# Fitting a nanobody to an acidic, helical face of DhaM

A surface that mixes carboxylates with exposed leucine and valine poses a chemical problem: a binder has to cover the greasy side chains without leaving the neighbouring charges buried and unpaired. The site here was such a surface, mostly helical, on DhaM, the phosphoryl donor subunit of dihydroxyacetone kinase from Alicyclobacillus.

Target sequence: MDGAGIVIVSHSGKLSTGLAELLHQVAPNVQVAVASASSETLGTSAESIRSAIFEMPQSHHVIVLFDLGSSLLNAEVALELLDSATQARVHLVDAPLVEGAVAAAVALQSGLSWEEAVRQAQSARMTPKIAT

Starting nanobody: QVQLVESGGGLVQAGGSLRLSCTASGRTSDIDVMAWFRQAPGKERDRVSAILTREPDTWYHDSVKGRFTISRDNAKNTVYLQMNSLKPEDTAVYYCAAKDFSSRTLSNGRRYWGQGTQVTVSS

The predicted pose of the binder on its target:
Amino acid sequence: MDGAGIVIVSHSGKLSTGLAELLHQVAPNVQVAVASASSETLGTSAESIRSAIFEMPQSHHVIVLFDLGSSLLNAEVALELLDSATQARVHLVDAPLVEGAVAAAVALQSGLSWEEAVRQAQSARMTPKIAT
Amino acid sequence: QVQLVESGGGLVQAGGSLRLSCTASGRTSDIDVMAWFRQAPGKERDRVSAILTREPDTWYHDSVKGRFTISRDNAKNTVYLQMNSLKPEDTAVYYCAAKDFSSRTLSNGRRYWGQGTQVTVSS
Repeated sequence: MDGAGIVIVSHSGKLSTGLAELLHQVAPNVQVAVASASSETLGTSAESIRSAIFEMPQSHHVIVLFDLGSSLLNAEVALELLDSATQARVHLVDAPLVEGAVAAAVALQSGLSWEEAVRQAQSARMTPKIAT
Repeated sequence: QVQLVESGGGLVQAGGSLRLSCTASGRTSDIDVMAWFRQAPGKERDRVSAILTREPDTWYHDSVKGRFTISRDNAKNTVYLQMNSLKPEDTAVYYCAAKDFSSRTLSNGRRYWGQGTQVTVSS
């Protein structure tokens, strides 16, 4: 019953759109929204992120992934401009953007909980692409 | 090291107005967001309104939209909450809060609280 969607926050619209397209290929039933963090102002970026969060049904948790630390700042400001109920269902996840988003989306597509999707996204930090 | 001092609370009849003030002192240049929260008896503290310190952006809880206005005076390091058309359900302790994201080593920044000011709206 606790559905979840993914919000991608990036300084590049082309990056976030391309990632969203990849997620649709591997997780077609998972709702994905994109938000801009490229604004000169915190307020404009926060508005974009809030708008993406509100694309998700109010019954859903929202997994937020971001490309850079400054995108994290923008997301944190966005959360300060939300009511408490909405903030409680929004989760900022510290993970590599591409690998974390794929891991979260695949987990959700497979019917796993939002908590497990978050854990799988976070685990991407520890999976090197080159075996040593 | 930010200190917040609220003032302006009191007793008012329904339909009346009050203006709350919150003056910040200390290391205020790092504050990114100022906000008003309120806590009614038996309820959790909840956000009422917020304002960015360097930009005009504001936010209001749906229950206060159109009645409350948040504003700031940067020269005085003061944030205001103008509360109009007050209702008995607005009765609560109102807290000023400030958020500092420069301490990002904790990922969620640091939040500072005032001691609160009582607002009582009688019918």

All structures and binding outcomes were computed, not measured. Numbering runs sequentially along each chain and follows no antibody scheme. Each variant was built on the working design, the best one up to that point.

## 1. V33T and N108D

The binder's V33, in CDR1, rested against target E80, and its N108, in CDR3, grazed target E76. With both replaced, the nanobody was predicted to bind far worse. No reliable pose emerged. The added carboxylate may have been repelled by the acidic helix, although its effect was not isolated.

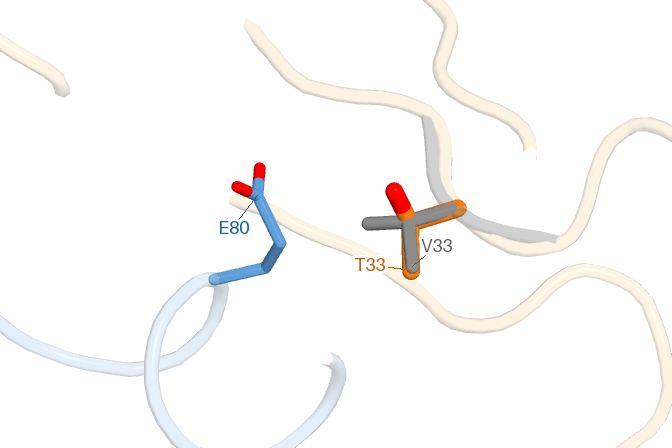
V33T near target E80, with the variant overlaid on the earlier pose (old side chain gray, new one orange, target residues blue). The close-ups each come from a single predicted structure, whose polar contacts are dashed; the text follows the consensus of the predictions, so the two can differ.

## 2. V33T

Threonine alone replaced the valine that lay against target E80. Predicted binding was worse. The nanobody adopted another pose, in which its T33 only brushed target L73 and E76. Since the two side chains are similar in shape, trading a methyl for a hydroxyl probably caused the loss.

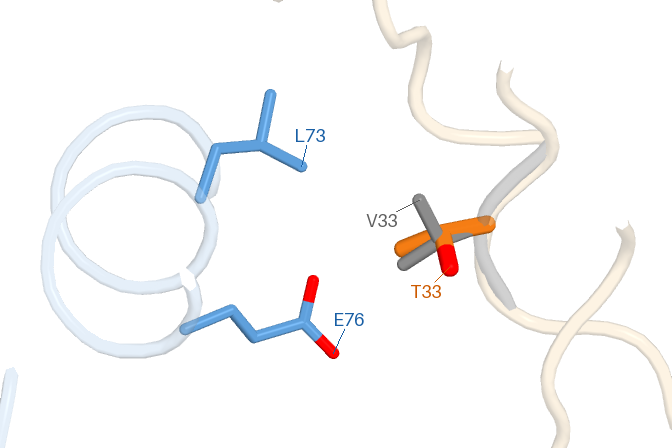
V33T with target L73 and E76, the old binder overlaid on the new pose.

## 3. E55Y and K99H

In CDR2, E55 lay against target T41 and L42 and hydrogen-bonded to the backbone of target L42 and G43. In CDR3, K99 formed a salt bridge with target E80. This variant was predicted to bind far worse and could not be placed with confidence. Both substitutions may have contributed, as tyrosine cannot mimic a carboxylate and histidine is short and mostly neutral.

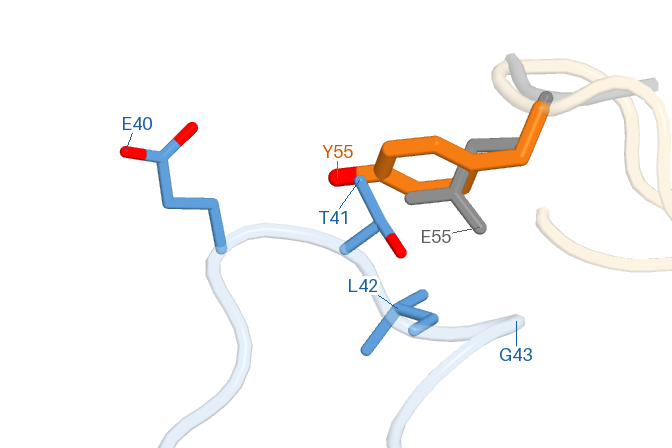
E55Y overlaid on the earlier pose, with target E40, T41, L42 and G43.

## 4. R111Y

Tyrosine replaced the CDR3 arginine that also formed a salt bridge with target E80. The prediction was for worse binding, with no dependable pose. Loss of the charge pair was the likely reason.

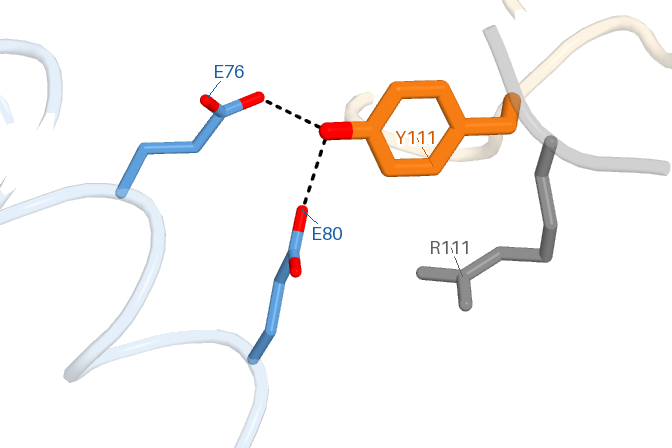
R111Y beside target E76 and E80.

## 5. E55S

Serine took the place of the glutamate that bonded to the target loop at L42 and G43. The variant was predicted to bind worse, and its placement was uncertain. Serine was probably too short to reach the backbone amides that the carboxylate had engaged. The starting nanobody remained the working design.

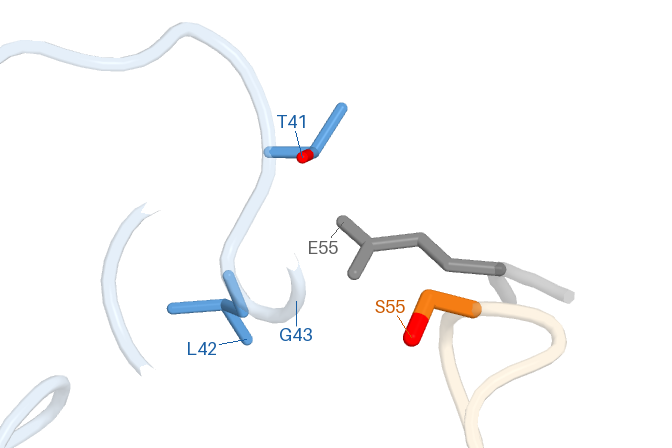
E55S with target T41, L42 and G43.

## 6. W59Y and F101L

W59, in CDR2, covered target L81, L82 and D83 and hydrogen-bonded to the L81 backbone. F101, in CDR3, lay across target L73, E76, V77 and E80. The double variant was predicted to bind better and became the working design.

The binder's Y59 covered the same residues but bonded to the backbone of target D83, while its L101 touched only target E76 and V77. The phenol may have suited the end of the helix better, or leucine may have fitted more easily between the glutamates. Neither substitution was tested alone.

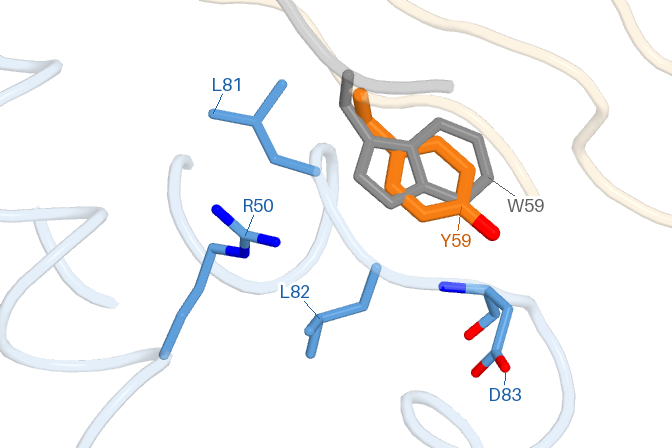
W59Y with target R50, L81, L82 and D83.

## 7. Y59W and R104L

The binder's Y59, seated on target L81 to D83, reverted to tryptophan, and leucine replaced CDR3's R104, which touched target G69. Binding was predicted to be far worse. In the altered pose, W59 met target L73 and V77, and the binder's L104 skimmed target R119 and Q122. Tryptophan had been compatible with the starting pose, so the shift may have come from R104L or from the combination.

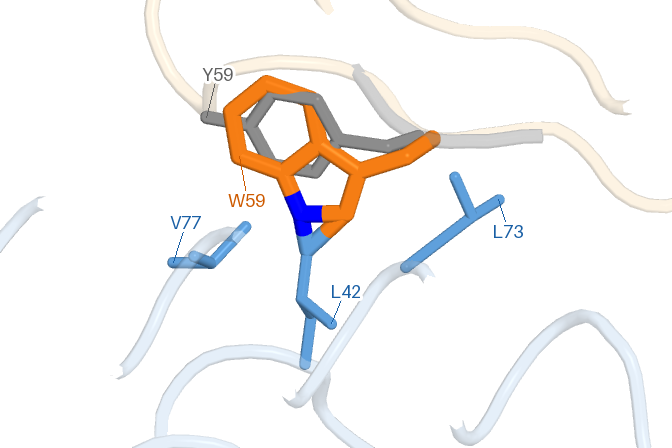
Y59W with target L42, L73 and V77, the old binder overlaid on the new pose.

## 8. Y59P

Proline replaced the tyrosine that covered target L81 to D83 and bonded to the D83 backbone. This variant was predicted to bind far worse, and no convincing complex formed. Proline offers neither an aromatic face nor a hydroxyl, and it may also have distorted the binder's strand.

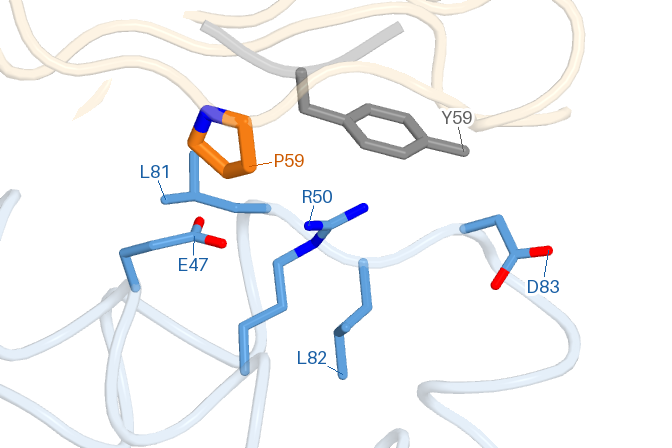
Y59P with target E47, R50, L81, L82 and D83.

## 9. V33I and Y59W

The binder's V33, against target E80, grew to isoleucine, and its Y59, against target L81 to D83, became tryptophan. Far worse binding was predicted, without a trustworthy pose. Isoleucine may have crowded target E80, or tryptophan may have been a poor companion to the binder's L101. The two effects could not be separated.

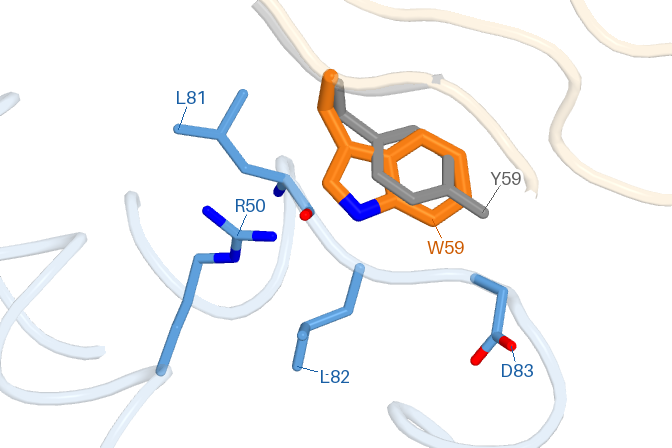
Y59W overlaid on the earlier pose, with target R50, L81, L82 and D83.

## 10. K99N and S107Y

Both positions lay in CDR3, where K99 paired with target E80 and S107 made glancing contact with target E76. The variant was predicted to bind far worse. Its pose was unresolved. As in variant 3, a positive charge beside target E80 was lost, a plausible cause, though the bulky tyrosine could also have interfered.

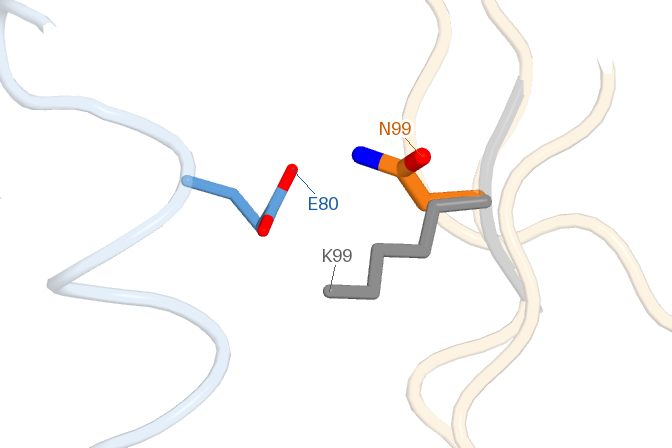
K99N overlaid on the earlier pose, with target E80.

## 11. L52Y and E55I

In CDR2, L52 nestled against target V77 and L81, while E55 held the target loop from T41 to G43. Replacing both gave far worse predicted binding and no reliable placement. Tyrosine may have been too large for the hydrophobic patch, and an isoleucine side chain cannot accept hydrogen bonds from the loop.

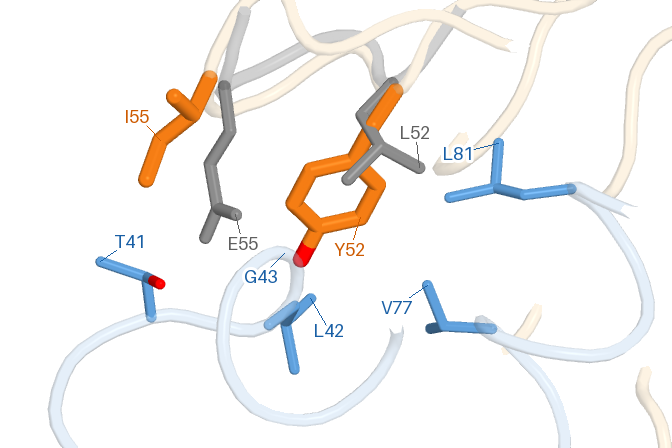
L52Y and E55I overlaid on the earlier pose, with target T41, L42, G43, V77 and L81.

## 12. L106G

Glycine replaced a CDR3 leucine that had no consistent contact with the target. The variant was predicted to bind better, and the substitution was carried forward.

G106 made no lasting contact either, but other binder residues changed partners. S102 gained a hydrogen bond to target E76, S103 settled against target L72, and framework R47 bonded to the backbone of target L79, while L101 left target V77. Glycine's backbone freedom may have let CDR3 lie more favorably along the helix.

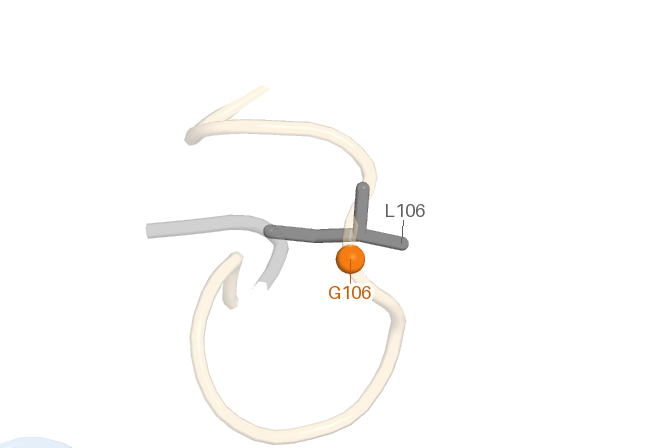
L106G, with no target residue near enough to be drawn.

## 13. D57T

Threonine replaced the CDR2 aspartate that sat against target G43. Predicted binding was better, making this the working design. T57 kept that contact, and the binder's Y59 lost its packing against target D83, so the contacts did not explain the gain. Shedding a negative charge near an acidic surface may have helped.

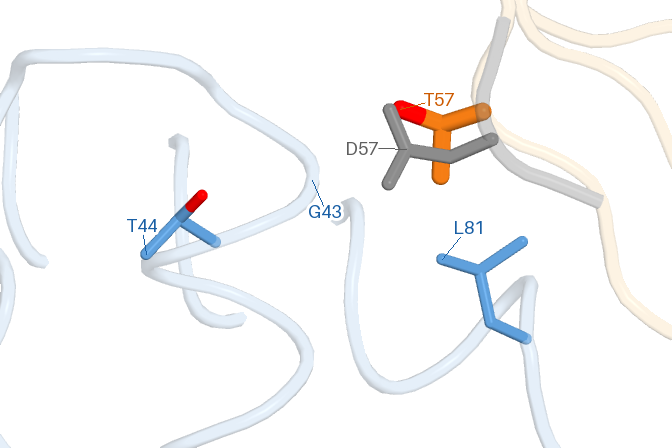
D57T with target G43, T44 and L81.

## 14. R111Y

The binder's R111, still paired with target E80, was changed to tyrosine in the updated working design. This time the variant was predicted to bind far worse, again without a credible pose. The intervening substitutions had apparently not made the salt bridge dispensable.

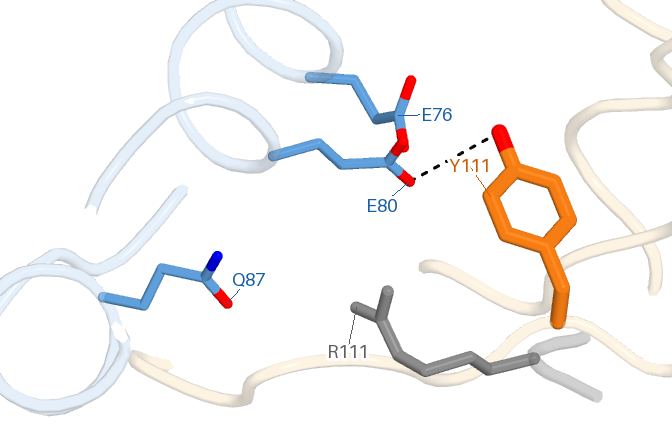
R111Y with target E76, E80 and Q87.

## 15. R111K

Lysine replaced the same arginine, keeping a positive charge opposite target E80. Binding was predicted to be far worse, and the nanobody could not be reliably positioned. Charge alone therefore seemed insufficient: arginine's longer reach and flat, hydrogen-bonding guanidinium group probably mattered too.

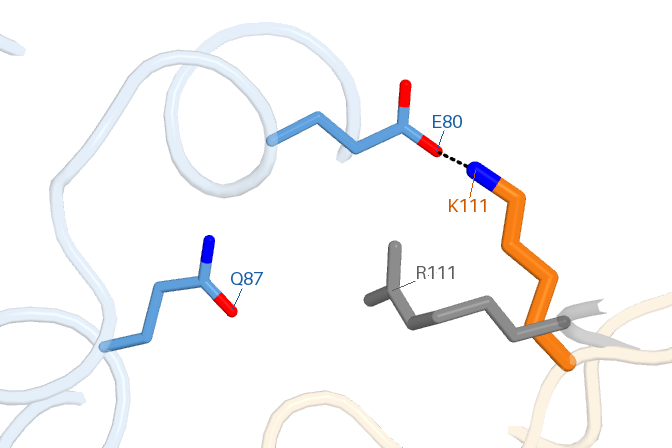
R111K with target E80 and Q87.

## The final design and what the target wants

The best design was variant 13, carrying D57T, W59Y, F101L and L106G. It was predicted to bind far better than the starting nanobody, with a confidently modelled interface.

Final sequence: QVQLVESGGGLVQAGGSLRLSCTASGRTSDIDVMAWFRQAPGKERDRVSAILTREPTTYYHDSVKGRFTISRDNAKNTVYLQMNSLKPEDTAVYYCAAKDLSSRTGSNGRRYWGQGTQVTVSS

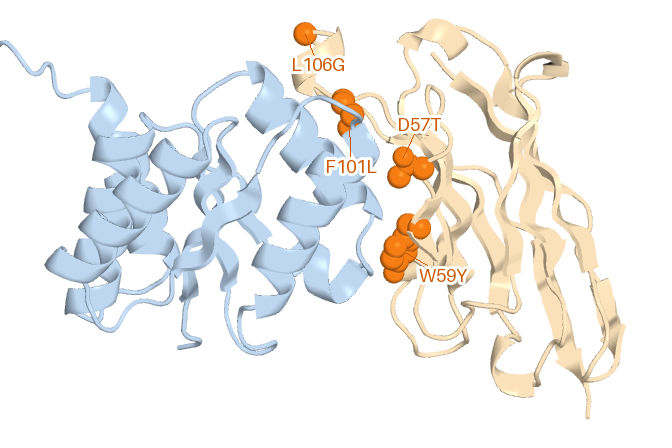
The final complex, with the target pale blue, the binder pale orange and the side chains that differ from the start as orange spheres.

The predictions favored basic residues around target E80, most clearly arginine at binder position 111. In the final model, framework R47 also formed a salt bridge there, with the binder's K99 and V33 packed alongside. In CDR2, they favored glutamate at 55 for the target loop's backbone, neutral threonine at 57, and tyrosine at 59 over target L81 and L82, the last introduced together with leucine at 101. The binder's L52 covered target V77 and its L101 met target L73 and E76, while glycine at 106 appeared to help serines 102 and 103 bond to target E76.

The predictions disfavored tyrosine or even lysine at binder position 111, serine at 55, threonine at 33 and proline at 59. Replacing K99 or R104, enlarging residue 33, 52 or 107, and adding an acid at 108 also fared poorly, but only in paired substitutions, so those cautions are less certain.